The target is hydroxymyristoyl-ACP dehydratase from Aeromonas.

Target sequence (residues cited without a prefix): MDSSLLPALLARQVTSDGVQLLLHLSADLPWFAGHFPGAPLLPGVTQLQLAIHFARAEKLFTGEFQGMDQLKFQRPLRPDDRCWLILRAHGDGQLRFEYRLGSAEDVDTLPLASNGRVKLS

Starting antibody Fv (heavy chain H: and light chain L:, each numbered sequentially): VH: EVQLQQSGAELVKPGASVKLSCKASGYTFTYSLMHWVKQRPGRGLEWIGRIYPKSGSTKYNLKFKSKATLTVDKPSSTAYMQLSSLTSEDSAVYYCARFDFFSGWGFNYWGQGTTLTVSS VL: QAVVTQESALTTSPGETVTLTCRSSTGAVGFEYVVNWVQEKPRHLFTGLIGGTNNRVPGVPARFSGSLIGNKAALTITGAQTEDEAIYFCALVNFDDVVFGGGTKLTVL

Backbone model:
Amino acid sequence: MDSSLLPALLARQVTSDGVQLLLHLSADLPWFAGHFPGAPLLPGVTQLQLAIHFARAEKLFTGEFQGMDQLKFQRPLRPDDRCWLILRAHGDGQLRFEYRLGSAEDVDTLPLASNGRVKLS
Amino acid sequence: EVQLQQSGAELVKPGASVKLSCKASGYTFTYSLMHWVKQRPGRGLEWIGRIYPKSGSTKYNLKFKSKATLTVDKPSSTAYMQLSSLTSEDSAVYYCARFDFFSGWGFNYWGQGTTLTVSS
Amino acid sequence: QAVVTQESALTTSPGETVTLTCRSSTGAVGFEYVVNWVQEKPRHLFTGLIGGTNNRVPGVPARFSGSLIGNKAALTITGAQTEDEAIYFCALVNFDDVVFGGGTKLTVL
Repeated sequence: MDSSLLPALLARQVTSDGVQLLLHLSADLPWFAGHFPGAPLLPGVTQLQLAIHFARAEKLFTGEFQGMDQLKFQRPLRPDDRCWLILRAHGDGQLRFEYRLGSAEDVDTLPLASNGRVKLS
Repeated sequence: EVQLQQSGAELVKPGASVKLSCKASGYTFTYSLMHWVKQRPGRGLEWIGRIYPKSGSTKYNLKFKSKATLTVDKPSSTAYMQLSSLTSEDSAVYYCARFDFFSGWGFNYWGQGTTLTVSS
Repeated sequence: QAVVTQESALTTSPGETVTLTCRSSTGAVGFEYVVNWVQEKPRHLFTGLIGGTNNRVPGVPARFSGSLIGNKAALTITGAQTEDEAIYFCALVNFDDVVFGGGTKLTVL
């Protein structure tokens, strides 16, 4: 993966059921630059693709994606935000992701931006 | 109005190199990816690679890694593809296509194509 | 890596609804890969139709829609017109790859 297309990884922490990654959403990333006057945001498709990319890089699953549901997009992620991407692997063939806005290490104190469930084979 | 204007048709001999161009207008050139695609009759479309004009960063289809070199000239809003060590298998129509993550991960605008004929 | 399969040809008539499909050999379309649909008309005229699986490119007629049906992507033309006679390619895109299908030749008689 070309690093110029990825958010910068500022921190990586292993958790009991997965991993959490502190990301910097540089305003220079192609998803933000030049598209809308006003209030650009990280598209939901991009949030999903980043979650999948990092889950594969962290080896949290080996099967094929079968689908996705329970998607909620509650708060926008904006250029230059810092956010935690929280990835949890479950033994029932599910991968869950959350994005939480901010950089505090106790991620449960941070506002939830989005979450979803990825079904695996 | 977004436009991608490609350079004219090329007739070249085997073993030569050629540099094809794609001039962009109607949007901020450095903010979208530029992709290159090969089309041969009956063979469909093959992705060659892409370049991010802001950083100059490239990604190539492995099949084209030693064949194609992608560059940009930011001041002229022009993307280039150099093809080296040409053979008859390189005879094709080549397209540039703008790709945009923000508006839905889409190839939204295509150039008109450049026909390359490699003949001895 | 992925092999992308499309119908080689379909025939329809003006006013009919026709659906083209796009399937990946390696997984569910629309999750690992984002789907694009592109139209080719004579003299190498390529037009982007759909990005992000279901988002029409600005200026594309409303009769074109993208969707997921099972583990396939679909392009539906509701009320086909004679000018829709063309070759339609799907492209599967992620951060690392772009993979085109073989294209579907649509004939409108």

All structures and binding effects here are computed, and only experiments could confirm them.

Problem, round 1: What does H:F101W, in CDR-H3, do to the starting design?

Solution: The modelled interface deteriorates. H:F101 packs against L5, P30 and W31, whereas the tryptophan variant cannot be placed reliably. The larger ring may crowd this site. The starting design remains the parent, the best design so far and the base for the next edits.

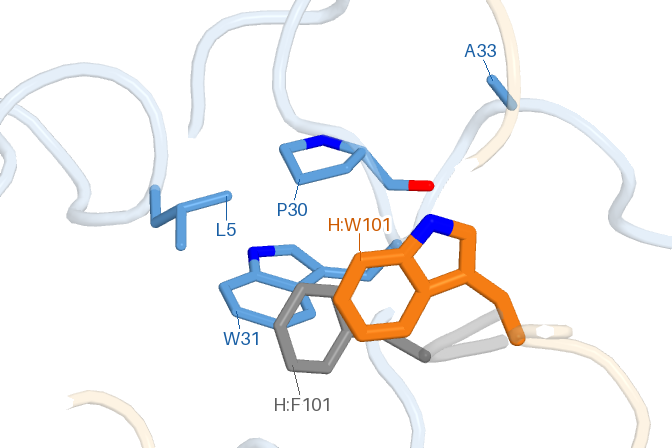
H:F101W near L5, P30, W31 and A33, with the old side chain gray, the new one orange and target residues blue. The close-ups each come from a single predicted structure, whose polar contacts are dashed; only those that persist from model to model count as bonds in the text.

Problem, round 2: How does H:S32R/L33P/S103A compare with the parent?

Solution: It underperforms in silico and is dropped. In CDR-H1, H:S32 has no steady contact and H:L33 rests on L5, while H:S103 in CDR-H3 only grazes H35. Proline could sacrifice the leucine contact and constrain the loop, but the variant's pose is too uncertain to tell.

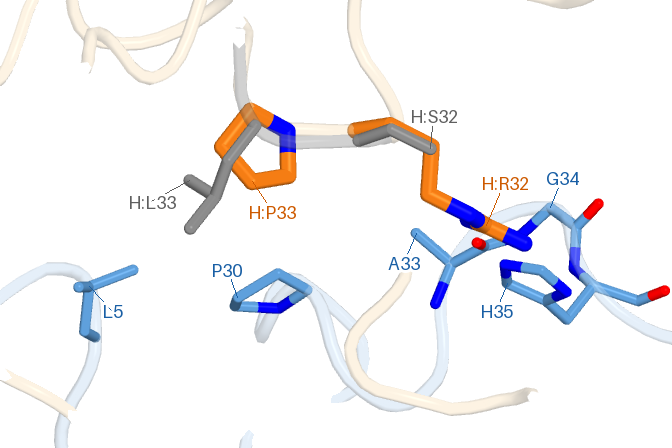
H:S32R/L33P overlaid on the parent's pose, near L5, P30, A33, G34 and H35.

Problem, round 3: What follows from H:F101W/F102Y with L:F95W, in the two CDR3 loops?

Solution: The combination is predicted to impair binding, so the parent stays. All three phenylalanines touch W31, with H:F102 also reaching H35 and L:F95 reaching M1, Q49 and L50. No dependable pose emerges. Added bulk around W31 is a plausible cause, although H:F101W was already unfavorable alone.

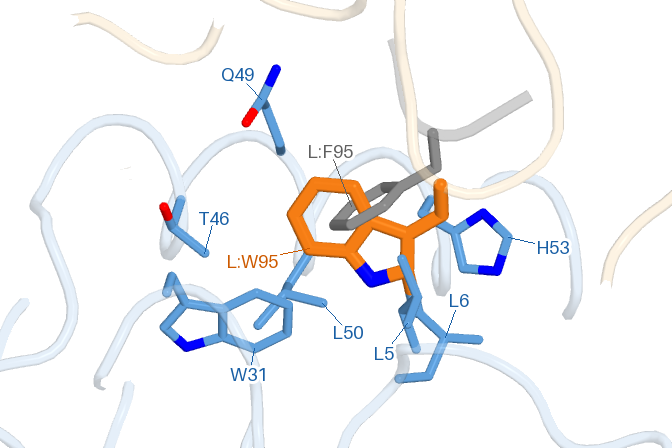
L:F95W near L5, L6, W31, T46, Q49, L50 and H53.

Problem, round 4: What is the effect of H:F102G in CDR-H3?

Solution: The modelled interface improves, and the edit is carried forward. The ring's packing on W31 and H35 gives way to a hydrogen bond from the glycine backbone to H35, and L:V34 gains contact with V45. Removing the side chain probably lets the loop settle closer to the target.

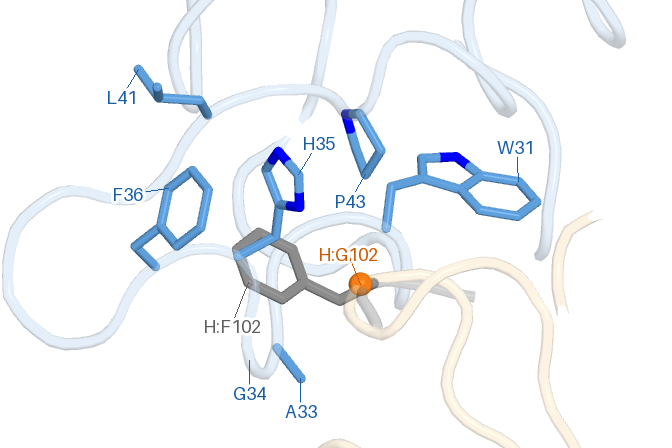
H:F102G near W31, A33, G34, H35, F36, L41 and P43.

Problem, round 5: How does the design respond to H:Y31R/K54Y with L:V34S?

Solution: It is predicted to bind much more weakly, and the edits are discarded. In the parent, H:Y31 skims P30 and A33, H:K54 in CDR-H2 forms a salt bridge with D28, and L:V34 in CDR-L1 packs on V45 and Q49. Tyrosine cannot keep the charge pair and serine offers less nonpolar surface, but with the pose unresolved neither can be singled out.

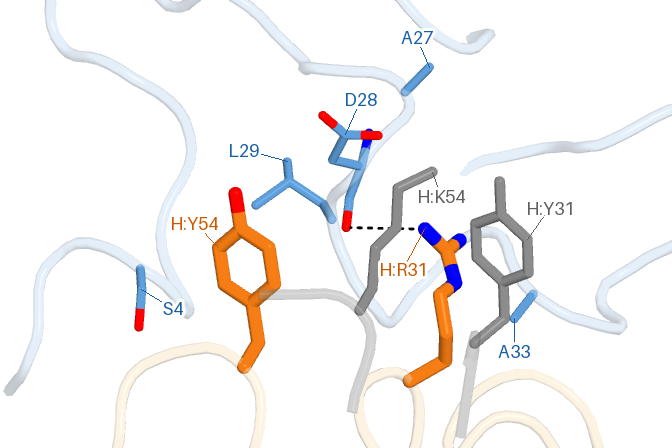
H:Y31R/K54Y near S4, A27, D28, L29 and A33.

Problem, round 6: What happens with H:S57A in CDR-H2 and L:F95H/D96Y in CDR-L3?

Solution: The set is computed to be unfavorable and is not kept. Alanine lacks the hydroxyl that bonded to D2 and S4. L:H95 hydrogen-bonds to Q49 and touches W31 but gives up L6 and L50, while L:Y96 contacts M1 as the aspartate did.

The pose also shifts. H:Y52 gains A33 and H:G102 forms a backbone bond with G34, but H:Y52 loses its bond to the D28 backbone, H:K54 its packing on D28, and H:W105 its bond to T46. The gains apparently do not cover these losses.

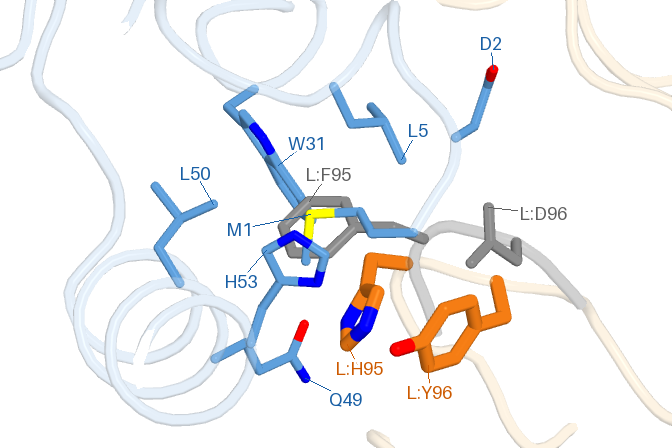
L:F95H/D96Y near M1, D2, L5, W31, Q49, L50 and H53.

Problem, round 7: How does H:R50I with L:V29P/V34A fare?

Solution: The modelled interface deteriorates sharply, leaving the parent in place. H:R50 in CDR-H2 pairs with D2 and lies against L5, and isoleucine cannot supply its charge. L:V29 only brushes F65, while alanine at L:34 shortens the side chain facing V45 and Q49. The variant has no trustworthy pose, so these remain possible causes.

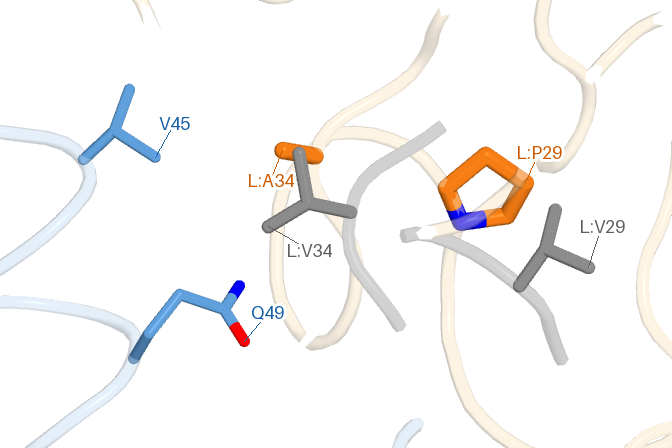
L:V29P/V34A near V45 and Q49.

Problem, round 8: What comes of H:R50D/K54N/G102T with L:V34Y?

Solution: This variant underperforms badly in silico and is set aside. Its placement is uncertain, but the edits remove the positive partners of both D2 and D28 and could bring like charges together at D2. Threonine and tyrosine also add bulk where the parent approaches H35 and V45 closely.

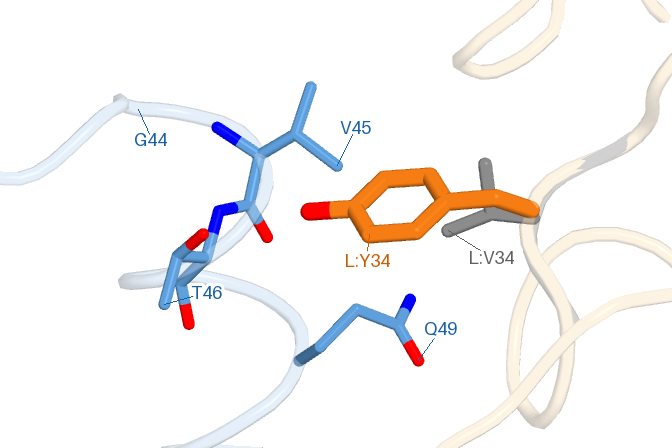
L:V34Y overlaid on the parent's pose, near G44, V45, T46 and Q49.

Problem, round 9: What does H:R50K with L:G27D/F95P do?

Solution: It is predicted to impair binding severely, and the parent stands. Lysine retains the charge that pairs with D2, though with a different geometry. Aspartate at L:27 in CDR-L1 could repel nearby E64, and proline removes the ring that covers M1, L6, Q49 and L50. No reliable pose distinguishes these explanations.

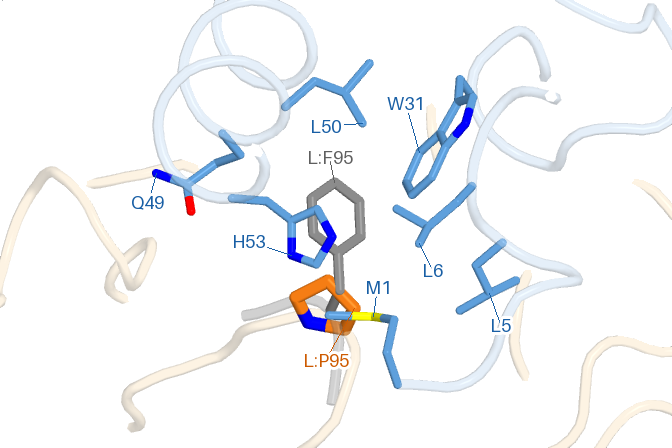
L:F95P overlaid on the parent's pose, near M1, L5, L6, W31, Q49, L50 and H53.

Problem, round 10: How does H:Y31R/S32Y with L:E32A, in the two CDR1 loops, compare?

Solution: It outperforms the parent in silico and replaces it. H:R31 hydrogen-bonds to the backbone of A27 and L29, where tyrosine made only glancing contacts nearby. H:Y32 packs on A33, which serine did not. L:A32 touches F65 but forfeits the salt bridge to R56.

Arginine suits exposed backbone carbonyls, and the heavy-chain gains may outweigh the lost bridge. H:Y31R also appeared in round 5, which suggests its companions caused that decline.

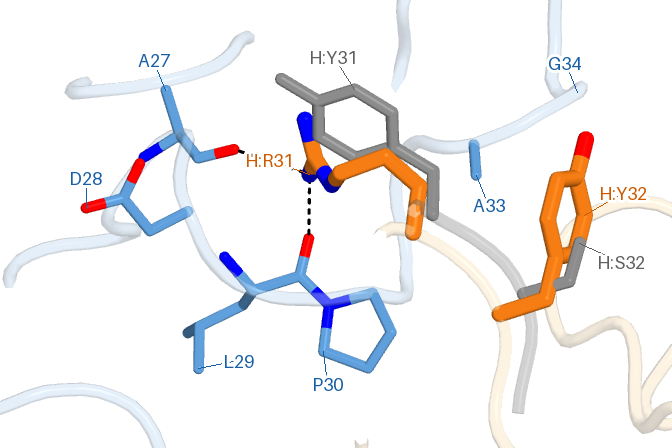
H:Y31R/S32Y near A27, D28, L29, P30, A33 and G34.

Problem, round 11: What does H:F101W do in this parent?

Solution: The edit is computed to be strongly unfavorable and is rejected. Tryptophan keeps W31 but trades P30 for Q49. L:V93 gains a backbone bond to Q49 and L:F95 gains W31, yet H:W105 loses its packing on V45 and T46 and its hydrogen bond to T46. The larger ring seems to dislodge a neighboring anchor.

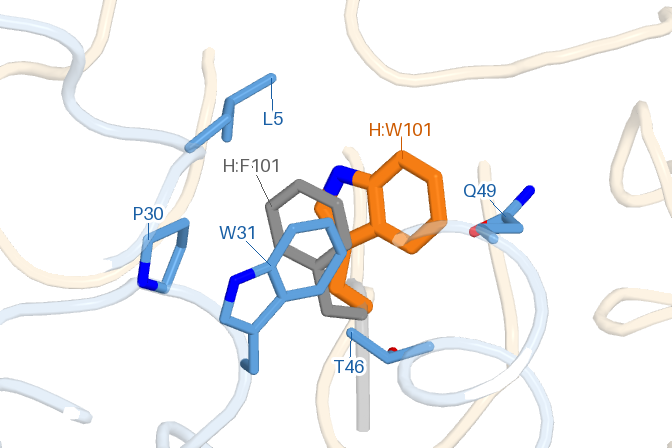
H:F101W near L5, P30, W31, T46 and Q49.

Problem, round 12: What results from H:Y32L/G102T with L:T26P?

Solution: Much weaker binding is predicted, so none of these edits is retained. Leucine replaces the ring on A33, and proline alters CDR-L1 at a marginal contact with E64. H:G102 lies close to W31, A33, G34, H35 and P43, where a branched threonine may not fit. As in round 8, the pose is unsettled and threonine is not tested alone.

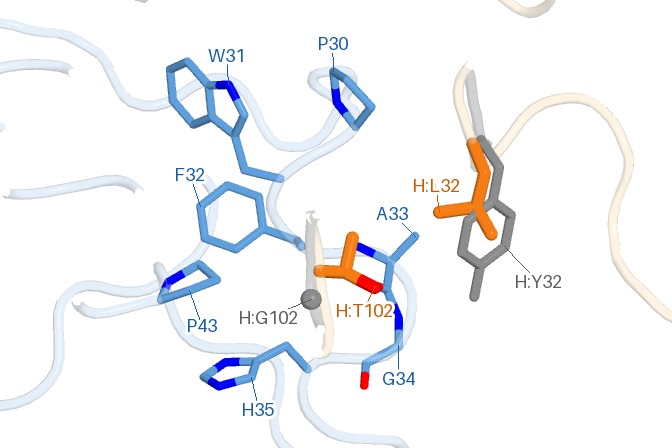
H:Y32L/G102T overlaid on the parent's pose, near P30, W31, F32, A33, G34, H35 and P43.

Problem, round 13: How does H:K54H/S57T with L:F31L/A32E perform?

Solution: This variant is predicted to bind more tightly and becomes the parent. In CDR-L1, L:E32 restores the R56 salt bridge while touching F65. L:L31 keeps the backbone bond to Q49 and the packing on G67 and M68, and adds I52 and F65.

H:H54 still packs on D28 without a salt bridge, and H:T57 packs on S4 where serine hydrogen-bonded. H:R31 gains a bond to the D28 backbone, and H:Y52 gains packing on D28. The light-chain contacts plausibly drive the gain, though no edit is isolated.

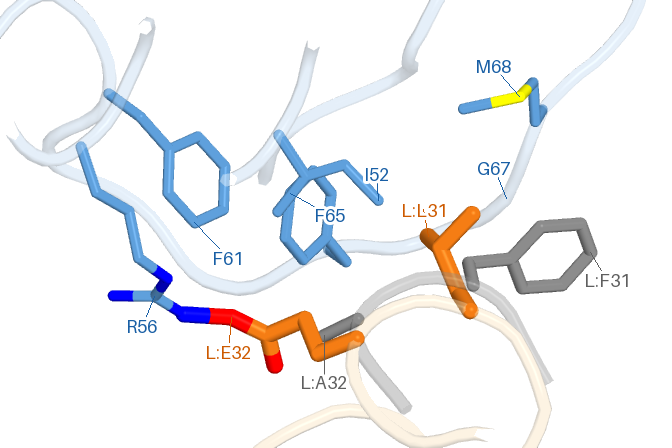
L:F31L/A32E near I52, R56, F61, F65, G67 and M68.

Problem, round 14: What is the outcome of H:T58E/F101N with L:L31V?

Solution: The set is predicted to improve binding and is adopted. Where phenylalanine packed on P30 and W31, H:N101 hydrogen-bonds to the backbone of P30, W31 and A33 and packs on W31 and P43. A compact amide appears to suit this loop, though it shares the result with two other edits.

L:V31 loses I52 but keeps the leucine's other contacts, and H:58 stays at the fringe of D2. Elsewhere, H:L33 gains W31, H:Y52 exchanges packing on D28 for L5, and H:T57 moves its packing from S4 to D2.

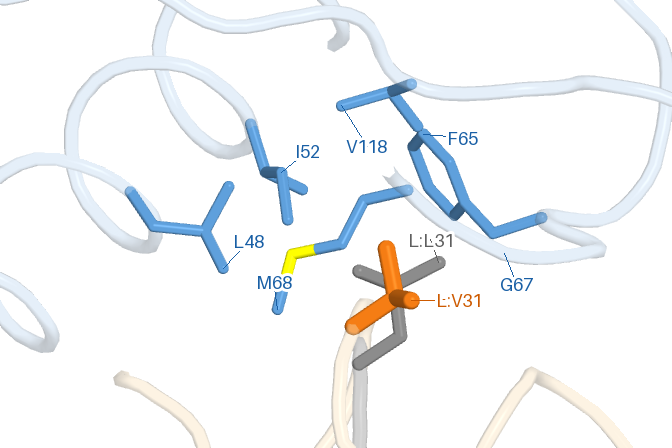
L:L31V near L48, I52, F65, G67, M68 and V118.

Problem, round 15: What does L:E32L do in CDR-L1?

Solution: The modelled interface deteriorates markedly, and glutamate stays. Leucine keeps F65 and reaches I52 but loses R56. H:L33 also loses W31, and H:N101 its bond to P30. H:T57 goes from bonding S4 to packing on it, while H:S103 gains a bond to the G34 backbone.

The salt bridge may help hold this pose. It is not essential in every setting, since the round 10 variant advanced with alanine here.

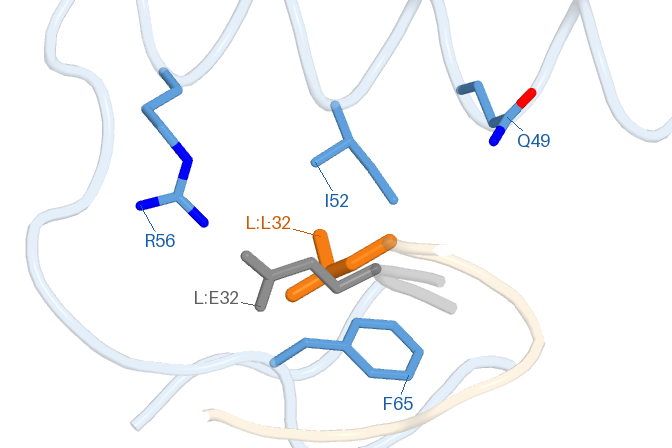
L:E32L near Q49, I52, R56 and F65.

The best design is that of round 14, carrying H:Y31R/S32Y/K54H/S57T/T58E/F101N/F102G and L:F31V. It far outperforms the start in silico, and its interface is modelled with confidence.

Final sequence: VH: EVQLQQSGAELVKPGASVKLSCKASGYTFTRYLMHWVKQRPGRGLEWIGRIYPHSGTEKYNLKFKSKATLTVDKPSSTAYMQLSSLTSEDSAVYYCARFDNGSGWGFNYWGQGTTLTVSS VL: QAVVTQESALTTSPGETVTLTCRSSTGAVGVEYVVNWVQEKPRHLFTGLIGGTNNRVPGVPARFSGSLIGNKAALTITGAQTEDEAIYFCALVNFDDVVFGGGTKLTVL

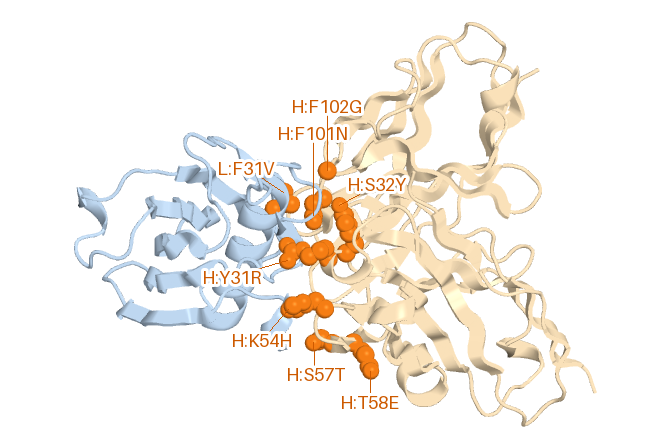
The final complex, with the target pale blue, the binder pale orange and side chains that differ from the start as orange spheres.

The predictions favor hydrogen bonds to the target's backbone from A27 to G34, supplied by H:R31, H:Y32, H:Y52 and a compact H:N101, with glycine at H:102 allowing a close approach. They favor nonpolar packing around W31, from H:L33, H:F99, H:W105 and L:F95. H:W105 also holds V45 and T46, and L:F95 covers L6, Q49, L50 and H53. In CDR-L1, they favor an aliphatic L:31 against F65, G67 and M68, valine at L:34 against V45 and Q49, and glutamate at L:32 opposite R56.

They disfavor tryptophan at H:101 and leucine at L:32, each tested alone. Replacing H:R50, L:V34 or L:F95, putting threonine at H:102, or adding loop prolines also went with poorer predictions, but only in combinations, so those cautions are less certain.